The nanobody in this run covered a short helix and the loop that follows it on redox-active disulfide protein 2, a bacterial protein. That surface mixes exposed hydrophobic side chains with small residues that leave the backbone within reach. All structures and binding effects here were computed, and none was measured in an experiment.

Target sequence: MVRKKKEQGIKILGSGCSKCLALEKSAREALAELNVEENIDYITDFSQIASYGVMSTPALVVNRKVVSYGKVLNKDEVKELLEQNGIN

Starting nanobody: QVQLQESGGGLVQAGGSLRLSCAASGNTSSINAMGWYRQAPGKEREFVAGIDRGGGTLYADSVKGRFTISRDNAKNTVYLQMNSLKPEDTAVYYCAVYVIDPEEGYVSYIYWGQGTQVTVSS

Residues are numbered sequentially along each chain, without an antibody numbering scheme. The target's helix contributed F46, S47 and I49 through Y52, and its loop ran from G53 to T57. In the starting model, the binder's F47 and L58 lay against the target's F46 and M55, while its D52 hydrogen-bonded to the loop. Each variant was built on the best design so far, called the working design, and compared with it.

## Variant 1: A33V

The binder's A33, in CDR1, rested against the target's G53. Replacing it with valine was predicted to be beneficial, and A33V entered the working design.

Valine reached the target's A50, G53, V54 and M55, so its extra methyl groups probably filled space where helix meets loop. The pose also shifted. The binder's Y37 gained a hydrogen bond to target S47, and its T57 formed a backbone hydrogen bond with target M55, while its F47 and Y98 gave up some packing.

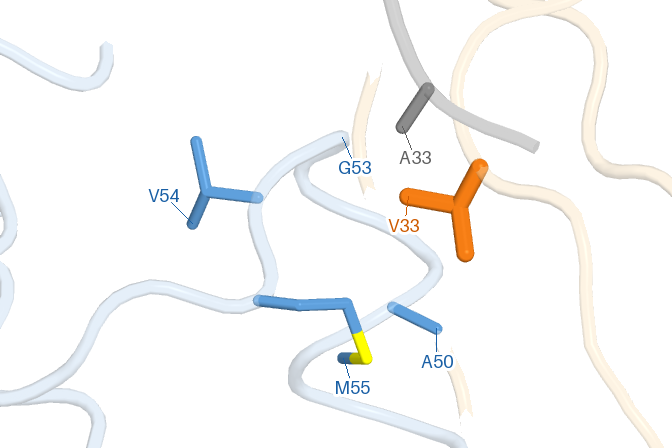
A33V beside target A50, G53, V54 and M55, with the old side chain gray, the new one orange and the target's residues blue. Here and below, any dashes link polar atoms that lie close in one sampled model; a bond that most other predictions lack is treated as absent in the text.

## Variant 2: G50R and V107A

In CDR2, the binder's G50 grazed target M55. In CDR3, V107 leaned on target S51 and shared a backbone hydrogen bond with it. The pair of mutations came out far behind in the prediction, with no reliable pose. Arginine may have been too large for the glycine's place, though the trimmed valine could also have contributed.

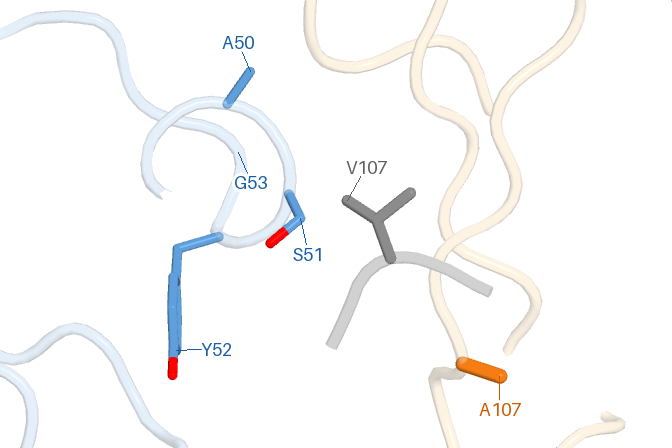
V107A laid onto the working design's pose, near target A50, S51, Y52 and G53.

## Variant 3: Y106Q and V107M

These mutations replaced CDR3 neighbors that lay against the target's helix, Y106 on Y52 and V107 on S51. Together they were predicted to diminish binding greatly. The model could not place the nanobody with confidence, leaving no contacts to show which change was responsible.

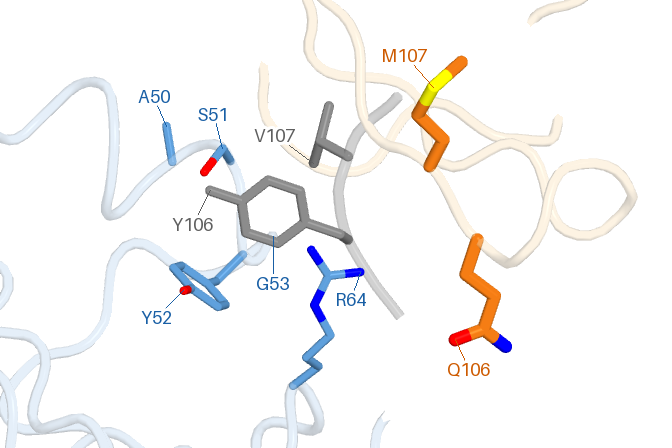
Y106Q and V107M laid onto the working design's pose, near target S51, Y52 and R64.

## Variant 4: V33A and Y106G

Binder position 33 went back to alanine, shortening the side chain that touched target A50 and G53 through M55. Glycine replaced Y106, the partner of target Y52. This combination was computed to be highly unfavorable and yielded no dependable pose. The reversion presumably undid the earlier gain, but the starting design had docked with alanine, so a more flexible CDR3 may have added to the loss.

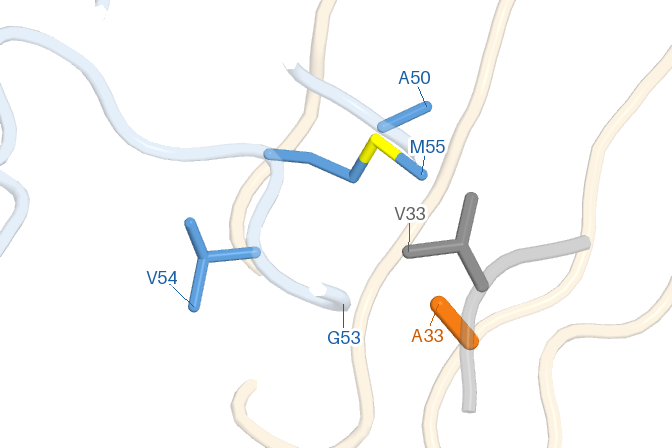
V33A beside target A50, G53, V54 and M55.

## Variant 5: L58I and E104Q

The binder's L58, in CDR2, sat against target F46, I49, M55 and T57, while E104, in CDR3, only brushed target R64. The variant came out behind in the prediction.

Isoleucine kept F46 and M55 but lost I49 and T57, and glutamine made no lasting contact. The binder's F47 also slipped off M55, although its I100 picked up target G53. Isoleucine branches closer to the backbone than leucine, which may have limited its reach across this patch.

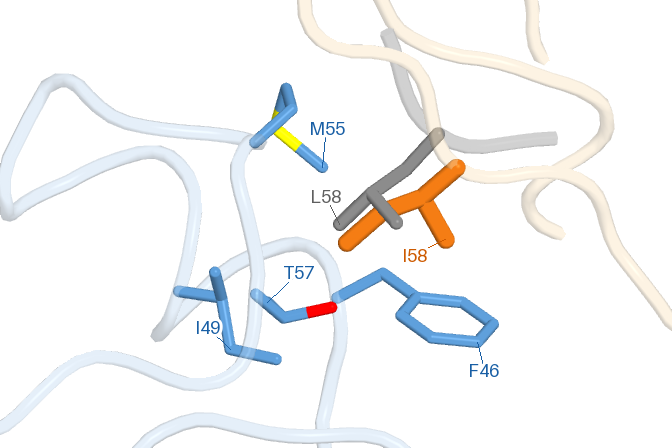
L58I beside target F46, I49, M55 and T57.

## Variant 6: V33Y and G50L

Both binder positions faced target M55, with V33 fitted against it and G50 at the edge of contact. Enlarging them together was predicted to destabilize the complex severely, and no convincing pose emerged. Crowding near the methionine was a plausible cause, from either side chain or both.

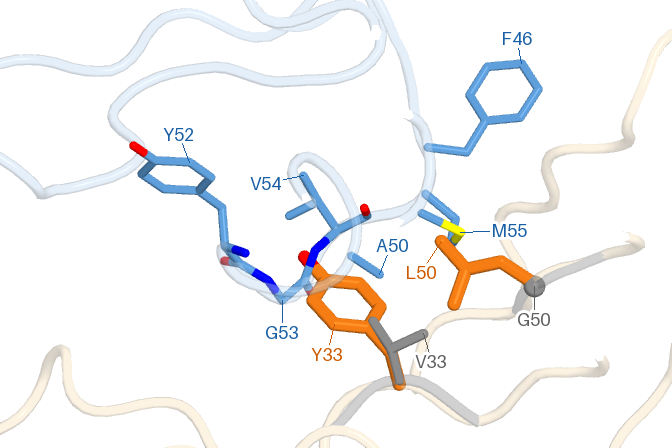
V33Y and G50L laid onto the working design's pose, near target A50, G53, V54 and M55.

## Variant 7: Y106P

Proline replaced the CDR3 tyrosine that lay against target Y52. The mutation was predicted to be neutral, and the working design kept its tyrosine.

Proline still touched Y52 and also met target R64, while the binder's I100 settled on target G53. An aromatic ring was apparently not required here, and the loop could accept a rigid residue.

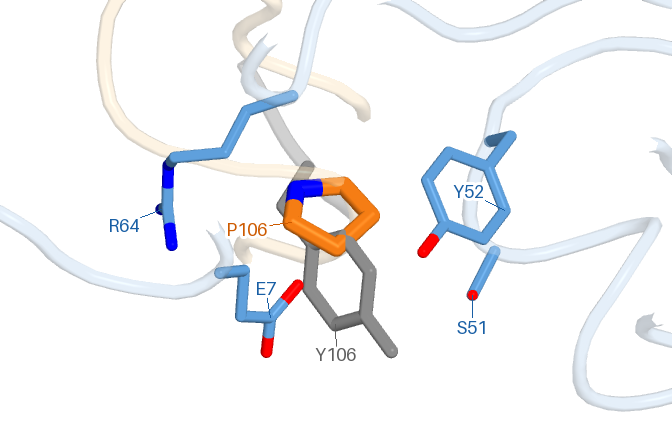
Y106P near target S51, Y52 and R64.

## Variant 8: G56H and Y98M

The binder's G56, in CDR2, skimmed target M55 and S56, and its Y98, in CDR3, covered target A50 and S51. The prediction put this variant far behind, without a trustworthy pose. Histidine may have strained a turn suited to glycine, or methionine may have been a poor substitute for a flat ring against the helix.

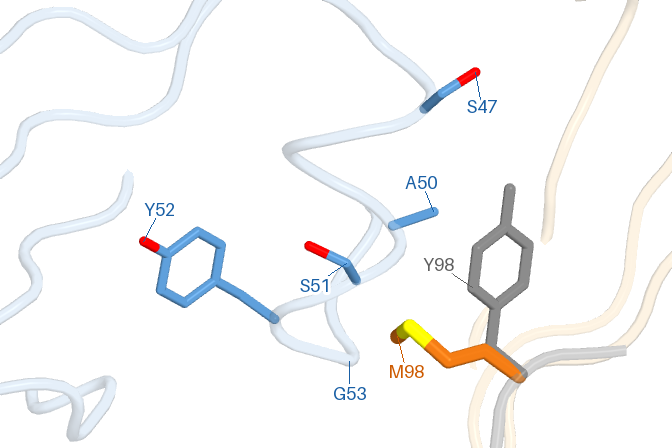
Y98M laid onto the working design's pose, near target S47, A50 and S51.

## Variant 9: Y106I and V107R

This variant changed the binder's Y106 and V107, which rested on target Y52 and S51, respectively. Predicted binding stayed about the same, and neither mutation was kept.

Isoleucine touched target R64 instead of Y52, arginine found no steady partner, and the binder's S108 took over the packing on S51. This stretch of CDR3 seemed able to rearrange, though the contacts did not explain why this pair was tolerated when variant 3 was not.

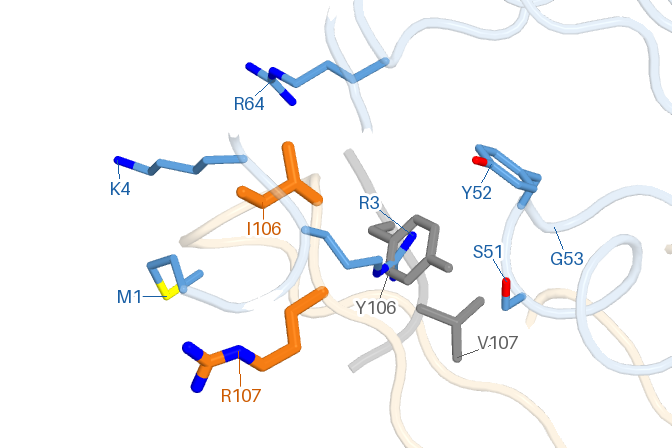
Y106I and V107R near target S51, Y52, G53 and R64.

## Variant 10: V33S and E104W

Serine replaced the binder's V33, which nestled against target A50 and the loop, and tryptophan replaced E104, at the fringe of target R64. The result was predicted to be strongly deleterious.

Serine only grazed G53 and M55, and the backbone hydrogen bond between binder T57 and target M55 disappeared. Tryptophan made no persistent contact. Lost hydrophobic packing at position 33 was the likelier cause, although it was not tested alone.

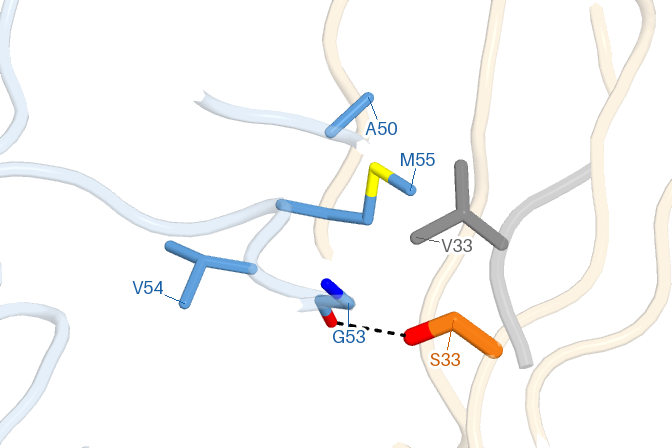
V33S beside target A50, G53, V54 and M55.

## Variant 11: L58I and E104L

The binder's L58, which spanned target F46, I49, M55 and T57, again became isoleucine. This time E104, marginally in touch with target R64, became leucine. The pair was computed to be unfavorable.

As in variant 5, isoleucine lost I49 and T57, and position 104 had no stable contact. The repeat pointed toward L58I, but both variants also removed the glutamate, whose attraction to R64 may have mattered.

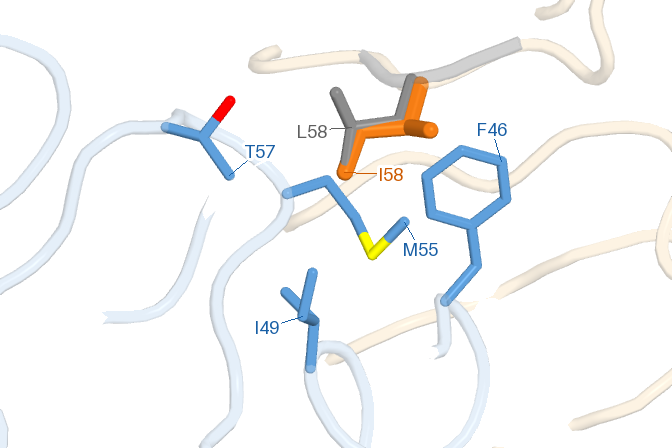
L58I near target F46, I49, M55 and T57.

## Variant 12: I51P

The binder's I51, in CDR2, had only slight contact with target M55. Proline here was predicted to diminish binding sharply, and the model found no credible pose. Proline lacks a backbone NH and suits strands poorly, so it may have distorted the segment that positions the binder's D52.

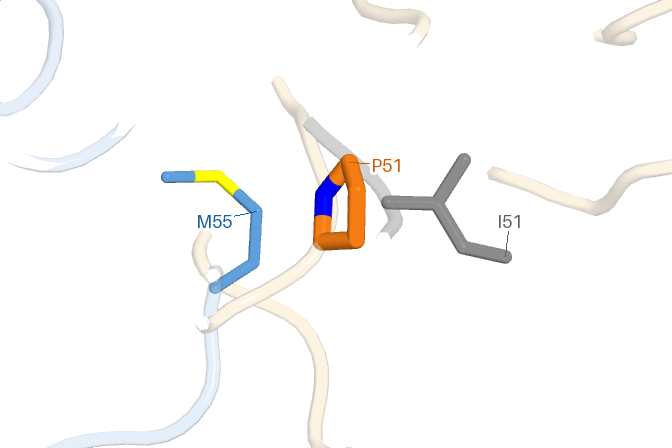
I51P laid onto the working design's pose, beside target M55.

## Variant 13: G56R and Y98L

Arginine replaced the binder's G56, which lightly touched target M55 and S56, and leucine replaced Y98, which lay over target A50 and S51. These mutations were computed to be very unfavorable, with the docking left uncertain. As in variant 8, the glycine and the ring were lost together, so their roles could not be separated.

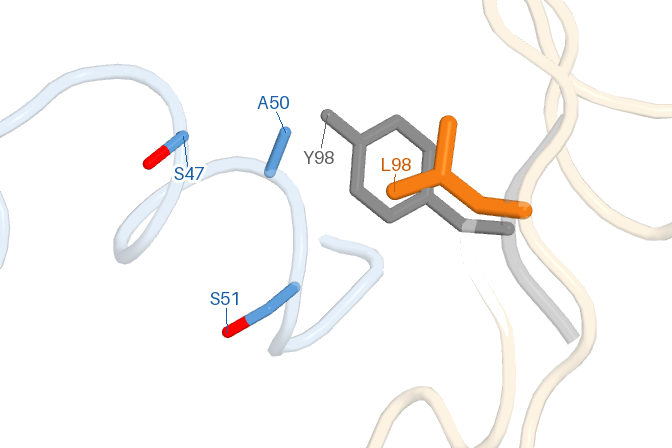
Y98L near target S47, A50 and S51.

## Variant 14: V33D

Aspartate took the place of the binder's V33, amid target A50, G53, V54 and M55. This single mutation was predicted to destabilize the complex greatly and gave no reliable pose. Aspartate is close to valine in size, so the likely problem was burying a charge against a largely nonpolar surface.

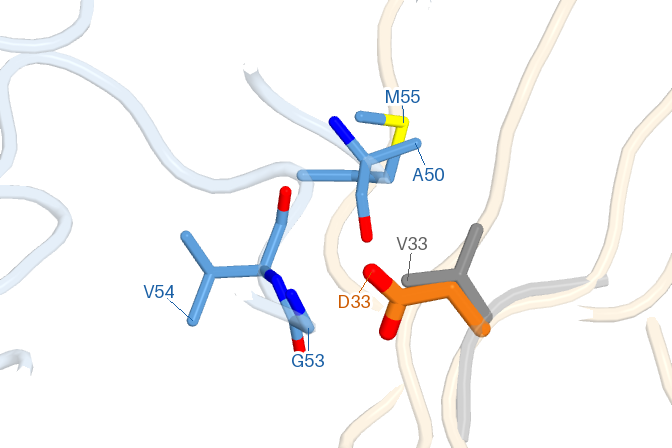
V33D laid onto the working design's pose, near target A50, G53, V54 and M55.

## Variant 15: N32E and Y59R

The binder's N32, in CDR1, rested on target G53, and its Y59, in CDR2, just reached target F46. The pair was predicted to boost binding, and both mutations joined the working design.

Glutamate still lay on G53, and arginine remained at the edge of F46. These unchanged contacts did not explain the gain, and neither mutation could be credited alone.

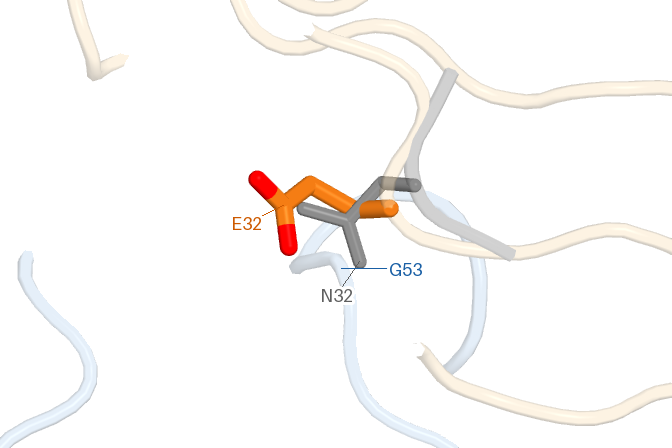
N32E beside target G53.

## Variant 16: Y109S and Y111S

Neither of these CDR3 tyrosines held a steady contact with the target. Changing both to serine came out behind in the prediction, so the tyrosines stayed.

The serines made no lasting contact either, and the binder's Y37 gained packing on target S47. The interface offered no clear reason for the loss, though the rings may have supported the shape of CDR3.

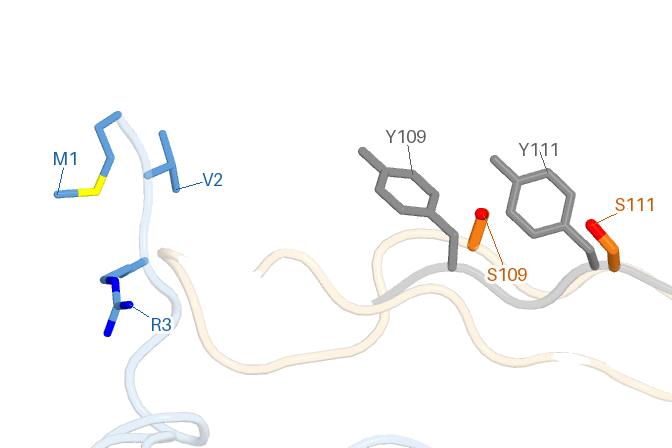
Y109S and Y111S near target M1, V2 and R3.

## What this target wants from a binder

The best design was variant 15, carrying N32E, A33V and Y59R. It came out far ahead of the start in the prediction, with moderate confidence in the modelled interface.

Final nanobody: QVQLQESGGGLVQAGGSLRLSCAASGNTSSIEVMGWYRQAPGKEREFVAGIDRGGGTLRADSVKGRFTISRDNAKNTVYLQMNSLKPEDTAVYYCAVYVIDPEEGYVSYIYWGQGTQVTVSS

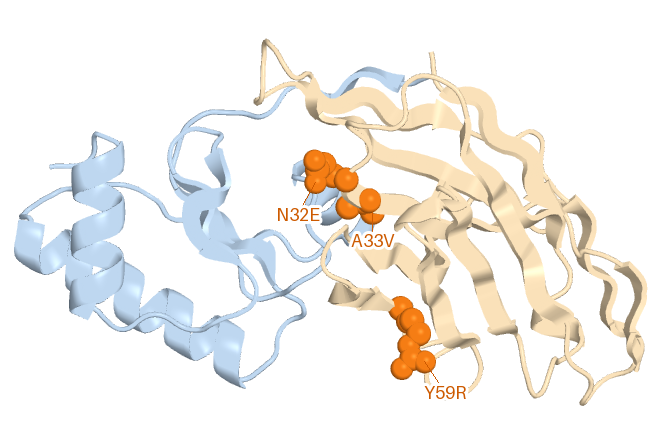
The final complex, with the target pale blue, the binder pale orange and the side chains that differ from the start as orange spheres.

The predictions favored a compact hydrophobic side chain at binder position 33, with valine fitting against target A50, G53, V54 and M55. They also favored keeping the binder's L58 on the patch around target F46, I49 and M55, and its Y98 over A50 and S51, though both were changed only in pairs. In the final model, the binder's F47 added packing, its D52 and T57 hydrogen-bonded to the target's loop, and its Y37 to target S47.

At the edges, the predictions favored E32 and R59 as a pair, and the binder's positions 106 and 107 accepted some substitutions but not others. The clearest things to avoid were a negative charge at binder position 33 and proline at 51. Paired mutations also argued, less directly, against shrinking or enlarging the binder's V33, replacing its G50 or G56 with bulky residues, and stripping the rings from Y109 and Y111.